# Fitting a nanobody to an antibiotic biosynthesis monooxygenase

This site, on an antibiotic biosynthesis monooxygenase from Actinomycetaceae, mixes greasy and aromatic side chains with arginines, acids and a proline-rich loop. A binder has to cover the nonpolar surface without stranding polar groups away from water, and ours, a nanobody, attempts this mostly with its CDR3 loop.

The target: MTFVNICALSYPQGAEKMIEERFAHRAEMVDTMEGFRAFKLLRPVEGENRYYVVTEWESEEAFNKYMEWRDTRPDPAKQPQNTGMEITLMNFETVEDTEVAGK

The starting nanobody: QVQLVESGGSLVQPGGSLRLSCAASGRTLSNYIVGWFRQAPGKEREFVAAIIMRSGSTNYADSAKGRFTLSRDNTKNTVYLQMNSLKPDDTAVYYCAAIQHIPGGDPDFYVSYWGQGTQVTVSS

The predicted pose of the binder on its target:
């Protein structure tokens, strides 16, 4: 049973390319964390207007350790920029996971 | 959406004390880093103090260490800045900010939400 966090990212019109470029160079950070399984960035098509940042973890404990590590990374002494974005975090446990067999 | 309202700013004599409040609505603060910043007339906004809500860990600017203390009341979704031994140089508008990193993203890629500010004036 894996743990999935989804971050739904609201954004101002015109920020799409900036968001996608920002995530294109993410690999060295989350990919090195213990218990990390998978990453997806989902662009909205219909029925949803937000980007979804999806991370999958071996356990909730693995995700919580990552979040603790992330808390130490920002430098609050630097003034945060107003980006016009908002996020909502949603947590899930995988109940059914079917792999495609063979090639 | 988290919304922040600062309060408690006042006129106080040098050596006095004030407690600032940052009340949040719309979301609980449990997944945020909450920071206090201040801006004096004609100066850039500067960092004062921050608390990582998940761990309770605090960080203070050198100008605040030993005089200012962060605390929280989870039942009121509120962060406090206790300011003691106030000096004229502490005169500023004080802003509360909630900072939320984007899981899976670059550590420097995060969102922030700001209050309107509360005026602190220290003069005799």
């Amino acid at each position: 049973m894996t743990f999935v966090n989804i971050c739904a990212l609201s954004y101002p019109q015109g920020a799409e390319k900036m968001i996608e470029e920002r995530f294109a160079h993410r690999a060295e950070m989350v990919d090195t964390m213990e218990g990390f399984r998978a990453f997806k960035l989902l662009r909205p098509v219909e029925g949803e207007n937000r980007y979804y940042v999806v991370t999958e973890w071996e356990s909730e404990e693995a995700f919580n350790k990552y979040m603790e590590w992330r808390d130490t990374r920002p430098d609050p002494a630097k003034q945060p920029q107003n980006t016009g974005m908002e996020i909502t975090l949603m947590n899930f446990e995988t109940v059914e996971d079917t792999e495609v067999a063979g090639k | 959406q988290v919304q922040l309202v600062e309060s408690g700013g006042s006129l106080v004599q040098p050596g006095g004390s004030l407690r600032l409040s940052c009340a949040a609505s719309g979301r609980t603060l449990s997944n945020y880093i909450v920071g206090w910043f201040r801006q004096a007339p004609g100066k850039e906004r500067e960092f004062v103090a921050a608390i990582i809500m998940r761990s309770g860990s605090t960080n203070y600017a050198d100008s605040a260490k030993g005089r200012f203390t962060l605390s929280r009341d989870n039942t009121k979704n509120t962060v406090y800045l206790q300011m003691n031994s106030l000096k004229p140089d502490d005169t500023a508008v004080y802003y509360c900010a909630a900072i939320q990193h984007i899981p899976g993203g670059d550590p420097d890629f995060y969102v922030s939400y700001w209050g309107q500010g509360t005026q602190v004036t220290v003069s005799s």

Residues are numbered sequentially along each chain, not by an antibody scheme. All structures and shifts in binding here come from computation, not experiment. Each variant is built on the best design so far and compared with it.

## Y110W

The binder's Tyr110, in CDR3, rests against the target's Pro80. What does a larger ring do?

Prediction: Predicted affinity is about the same. Trp110 meets the target's Pro74 instead, apparently trading one proline surface for another, and the change is not kept.

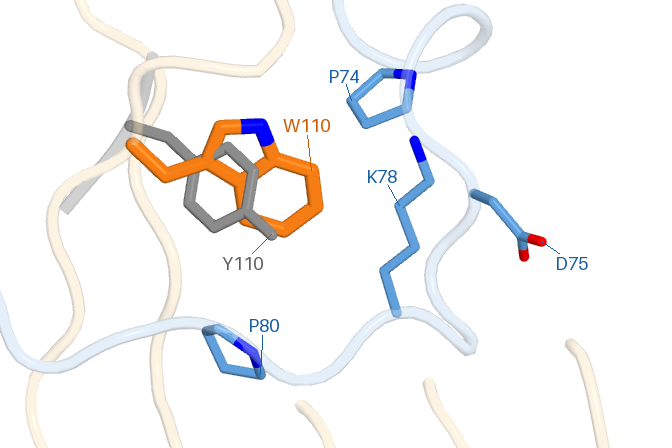
Y110W near the target's Pro74, Lys78 and Pro80, with the old side chain gray, the new one orange and target residues blue. In every panel, a dashed line is a polar contact in that particular model; only those that persist from model to model count as bonds in the text.

## P103F + G105R

In CDR3, Pro103 sits among the target's Cys7, Phe63, Met67 and Leu89, while Gly105 hydrogen-bonds through its backbone to the target's Arg70. How do bigger residues fare?

Prediction: The modelled interaction gets weaker. Phe103 moves to another patch, including the target's Phe23, Val30 and Phe39, and Arg105 bonds to the backbone of the target's Trp69. The binder's His101 and Asp106 lose hydrogen bonds, suggesting a displaced loop, though either change could be responsible.

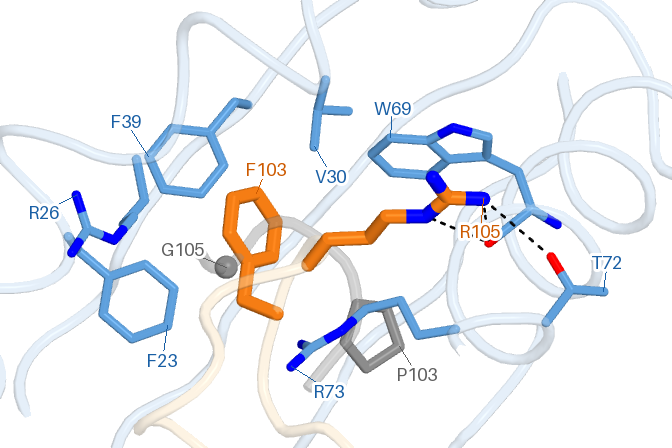
P103F + G105R with the target's Phe23, Val30, Phe39 and Trp69.

## I33F + G104D

Ile33, in CDR1, only grazes the target's Asp71, and Gly104, in CDR3, makes a backbone hydrogen bond to the target's Tyr66. What happens with a ring and an acid?

Prediction: This is a far poorer predicted binder. No reliable binding arrangement emerges, so contacts cannot explain it. Burying a charge at 104 could be costly, but neither change is isolated.

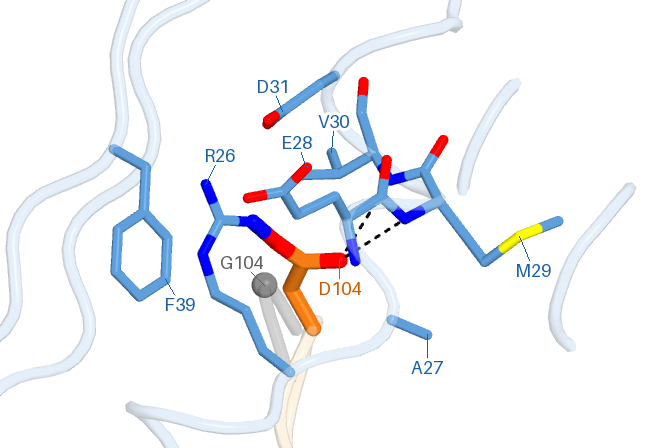
G104D with the target's Arg26, Glu28, Val30 and Phe39.

## G104M

The binder's Gly104 holds the target's Tyr66 through backbone alone. What does a flexible, nonpolar side chain add?

Prediction: The modelled interaction hardly changes. Met104 keeps the bond and reaches the target's Phe23, Phe36, Phe39, Thr55 and Trp57. There seems to be room, but the binder's Phe109 and Tyr113 give up contacts, perhaps cancelling the gain. Glycine stays.

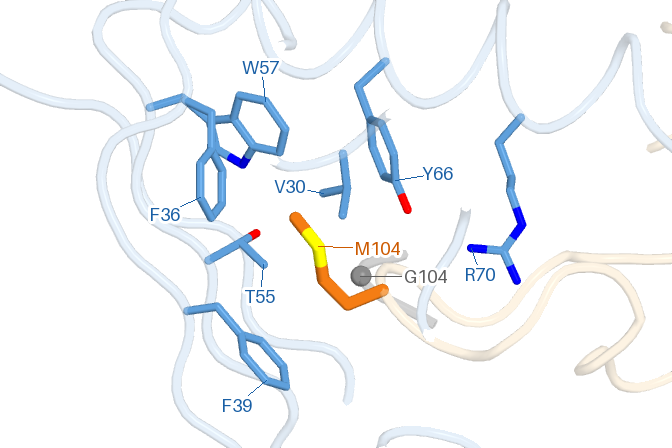
G104M among the target's Phe36, Phe39, Trp57 and Tyr66.

## D108M

Asp108, in CDR3, bonds through its backbone to the target's Arg22. Does its charge matter?

Prediction: Predicted affinity decreases. Met108 keeps that bond and touches the target's Asp75 and Lys78, while the binder's Val111 and Tyr113 let go of the target's Ile87. An acid probably suits the nearby arginine and lysine better.

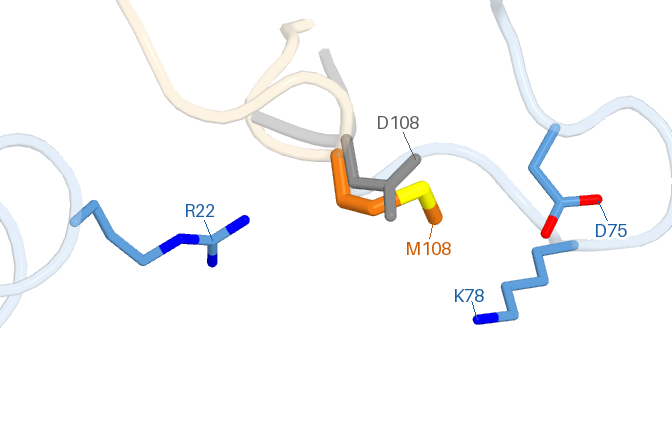
D108M beside the target's Arg22, Asp75 and Lys78.

## G104Q + S112R

The binder's Gly104 bonds to the target's Tyr66, and Ser112, late in CDR3, touches the target's Pro80. How are long polar side chains received?

Prediction: The modelled interaction gets much weaker. Arg112 stays on Pro80, while Gln104 lies among the target's Phe23, Val30, Phe39 and Val53. Since methionine was tolerated there, a buried amide is a plausible cost, although this pair cannot prove it.

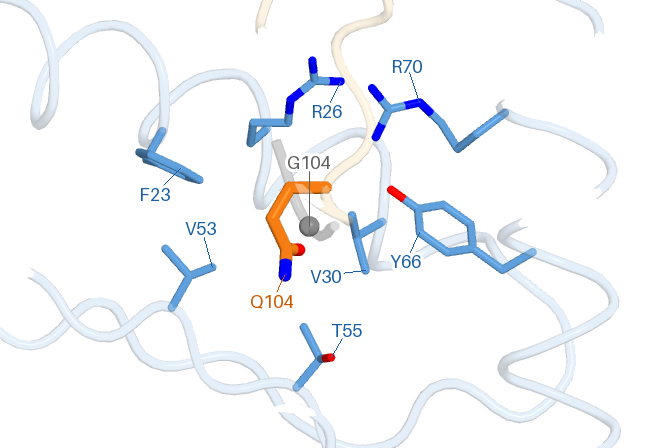
G104Q among the target's Phe23, Arg26, Val30 and Val53.

## P103M

The binder's Pro103 nestles against the target's Cys7, Phe63, Met67 and Leu89. Can another nonpolar residue do that job?

Prediction: The variant is a poorer predicted binder. Met103 finds much the same patch, swapping Leu89 for Tyr66, but the binder's Arg54 loses its salt bridge to the target's Asp71. Proline's compact, rigid ring may help set the loop's shape.

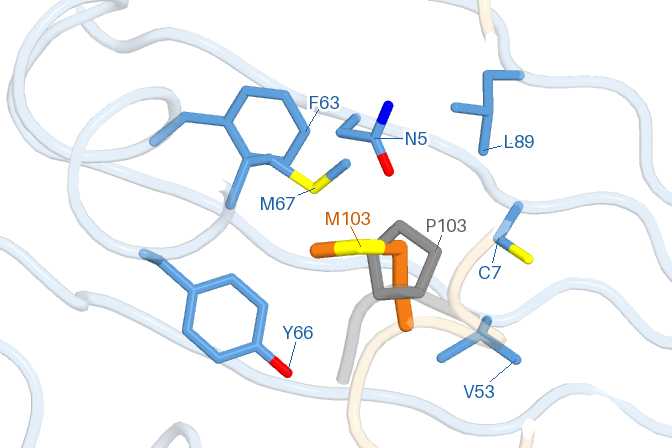
P103M with the target's Cys7, Phe63, Tyr66 and Met67.

## I102F + D106P

In CDR3, Ile102 contacts the target's Phe23 and Ile87, and both it and Asp106 make backbone bonds to the target's Arg70. What comes of a greasier, stiffer loop?

Prediction: Predicted affinity falls. The Arg70 bonds survive, Phe102 adds the target's Leu9, and Pro106 meets its Arg22 and Phe23, though the binder's Phe37 leaves the target's Pro80. These contacts give no clear explanation; losing an acid near arginines may contribute.

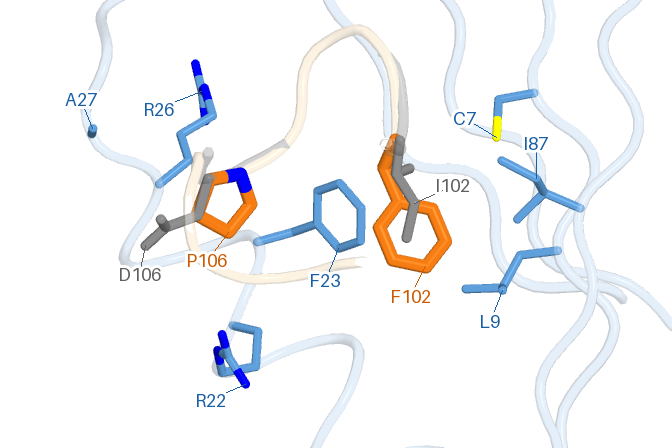
I102F + D106P with the target's Leu9, Arg22, Phe23 and Ile87.

## I52L

Ile52, in CDR2, leans on the target's Asp71. Does the position of its branch matter?

Prediction: Predicted affinity holds steady. Leu52 makes the same contact, so either shape seems to serve, and isoleucine stays.

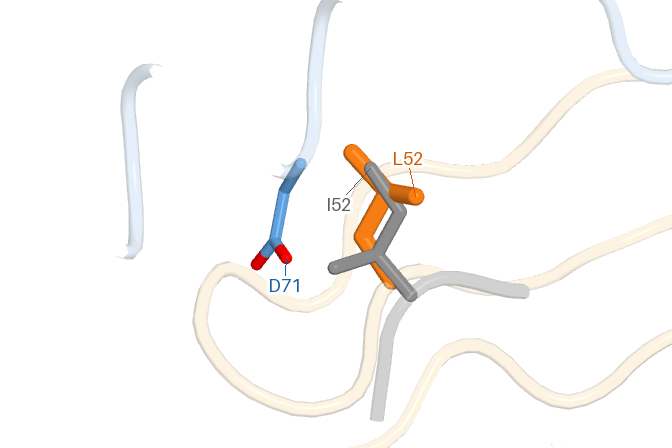
I52L beside the target's Asp71.

## I33M

The binder's Ile33 is only just in reach of the target's Asp71. What about a longer, unbranched side chain?

Prediction: The modelled interaction weakens. Met33 makes no closer contact, and hydrogen bonds vanish between the binder's His101 and Asp71, and between its Tyr113 and the target's Ile87. Isoleucine may support CDR3 indirectly.

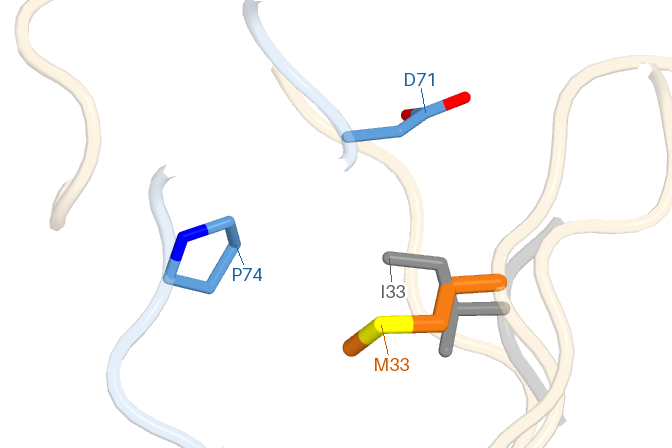
I33M near the target's Asp71 and Pro74.

## F109Y

Phe109, in CDR3, lies against the target's Met18, Arg22, Phe23 and Met85. What difference does a hydroxyl make?

Prediction: This is an about equally good predicted binder. Tyr109 loses Met18, keeps the rest and adds a backbone bond to the target's Arg70. The shared ring probably does the work, and phenylalanine stays.

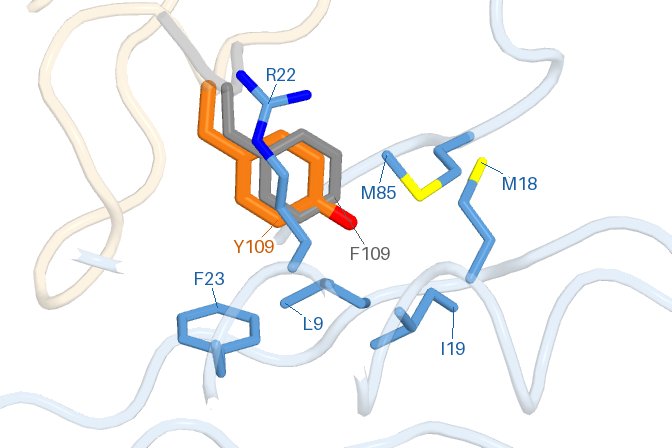
F109Y with the target's Met18, Arg22, Phe23 and Met85.

## I52Y + G105L

The binder's Ile52 touches the target's Asp71, and its Gly105 bonds to the target's Arg70. How does added bulk at both play out?

Prediction: Predicted affinity goes down. Tyr52 hydrogen-bonds to the target's Asn64, and Leu105 meets its Arg22 and Phe23. The nanobody shifts, and framework residues Phe37 and Phe47 lose the target's Pro80 and Ala77, a cost the new contacts apparently fail to cover. Either change could drive this.

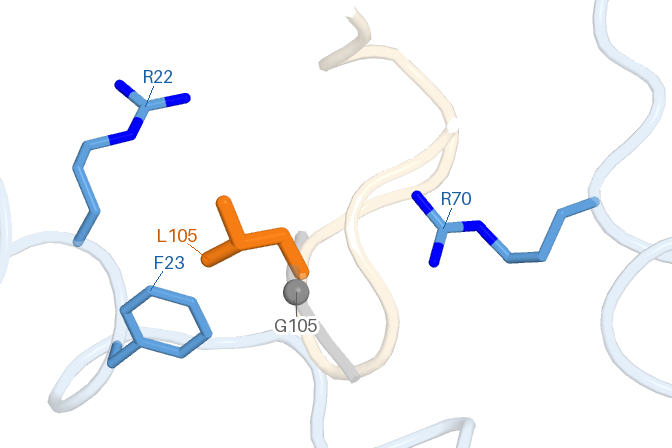
G105L with the target's Arg22, Phe23 and Arg70.

## F109Y + S112R

The binder's Phe109 sits by the target's Met18, Arg22, Phe23 and Met85, and its Ser112 by Pro80. How do these previously seen changes combine?

Prediction: The modelled interaction is essentially unchanged, so neither is kept. Tyr109 behaves as before. Arg112 bonds to Pro80's backbone, while the binder's Phe37 and Trp114 lose that proline. Arginine being tolerable here points to glutamine as the likelier problem in G104Q + S112R.

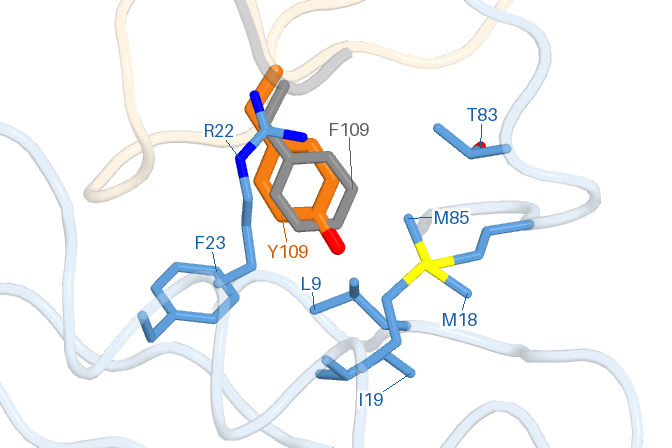
F109Y with the target's Ile19, Arg22, Phe23 and Met85.

## H101L + S112P

His101, in CDR3, touches the target's Arg70 and hydrogen-bonds to its Asp71, while the binder's Ser112 meets Pro80. What follows when both turn nonpolar?

Prediction: Predicted affinity increases, and both changes are carried forward. Leu101 gives up the hydrogen bond and lies against the target's Met67 and Arg70, while Pro112 spans its Pro80, Gln81 and Asn82. The binder's Phe37, Asn59 and Ile99 also gain contacts along that proline-rich loop. Closer seating may explain the gain, but the credit cannot be divided.

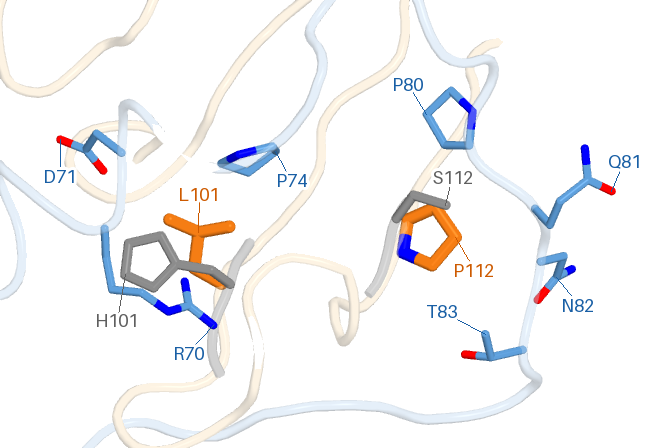
H101L + S112P with the target's Arg70, Asp71, Pro80, Gln81 and Asn82.

## P107N

The best design so far now includes Leu101 and Pro112. Its Pro107, in CDR3, touches the target's Met29 and Arg73. What does a more flexible, polar residue do?

Prediction: The result is a better predicted binder, and Asn107 is kept. It has the same partners, so its own contacts do not explain the gain. The binder's Phe109 acquires a backbone bond to the target's Arg70, hinting that the loop settles differently without proline.

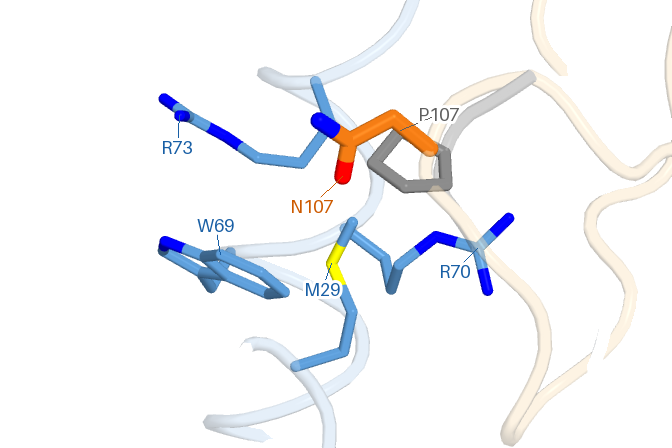
P107N beside the target's Met29, Arg70 and Arg73.

## Q100I

Gln100, in CDR3, rests on Ile87 in a target strand. How does a branched hydrocarbon compare with the amide?

Prediction: The modelled interaction gets stronger, and the change is kept. Ile100 covers the target's Ile87 and Leu89, probably a better chemical match for this greasy surface. Nearby contacts reshuffle, with the binder's Ile102 trading Ile87 for Leu9 and its Asp106 gaining a backbone bond to the target's Arg22.

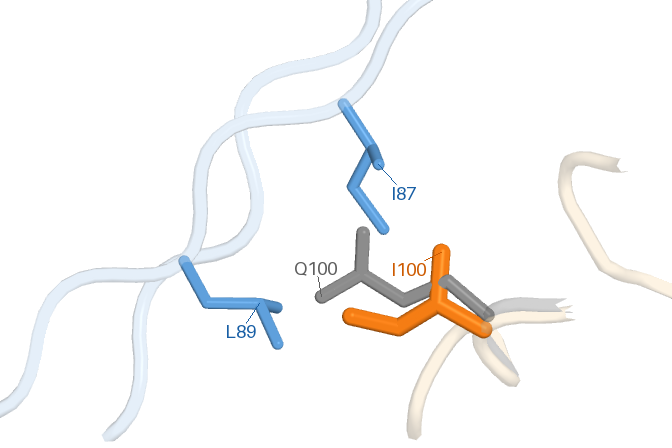
Q100I against the target's Ile87 and Leu89.

## I99F + P103L

In CDR3, Ile99 touches the target's Pro74 and Pro80, and Pro103 still sits by its Cys7, Phe63, Met67 and Leu89. How do larger nonpolar residues fare?

Prediction: Predicted affinity decreases sharply, and both changes are dropped. The complex cannot be modelled reliably, leaving no contacts to interpret. The result fits the other losses seen when Pro103 is replaced, though Phe99 may contribute.

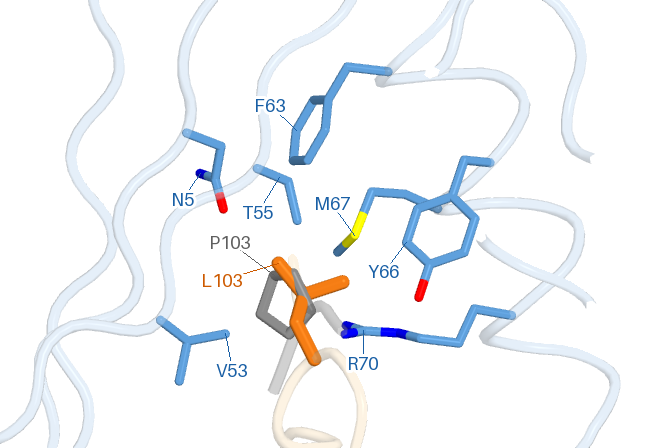
P103L with the target's Val53, Phe63, Tyr66 and Met67.

## The resulting design

The best design overall carries Q100I + H101L + P107N + S112P, all in CDR3. It is a far better predicted binder than the starting nanobody, and its interface is modelled with confidence.

Its sequence: QVQLVESGGSLVQPGGSLRLSCAASGRTLSNYIVGWFRQAPGKEREFVAAIIMRSGSTNYADSAKGRFTLSRDNTKNTVYLQMNSLKPDDTAVYYCAAIILIPGGDNDFYVPYWGQGTQVTVSS

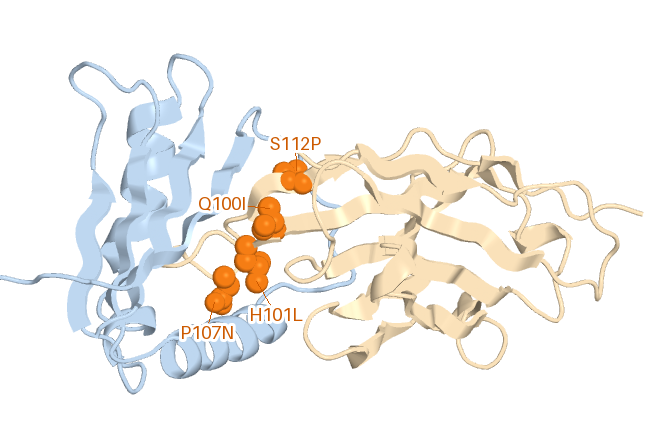
The whole final complex, with the target pale blue, the binder pale orange and side chains that differ from the start as orange spheres.

## What this target wants

The predictions favor a CDR3 that presents nonpolar side chains and bonds through its backbone. The binder's Ile100 and Val111 cover the target's strand around Ile87, Ile102 and an aromatic ring at 109 meet its Phe23, and Pro103 sits by its Phe63 and Met67. Backbone groups at binder positions 102, 104 to 106, 108 and 109 hold the target's Arg70, Tyr66 and Arg22.

Charges appear best placed opposite partners: the binder's Asp106 with the target's Arg22, Asp108 with Lys78, and Arg54 with Asp71. Framework residues Phe37, Phe47 and Trp114 cover the target's proline-rich loop. Leu101 and Pro112 are favored as a pair, and asparagine is preferred to proline at 107.

The predictions argue against replacing the binder's Pro103, or putting methionine at 33 or 108. Polar side chains at 104 and bulk at 105 also look risky, though they appear only in paired changes. Methionine at 104 shows that touching more of this target need not raise predicted affinity.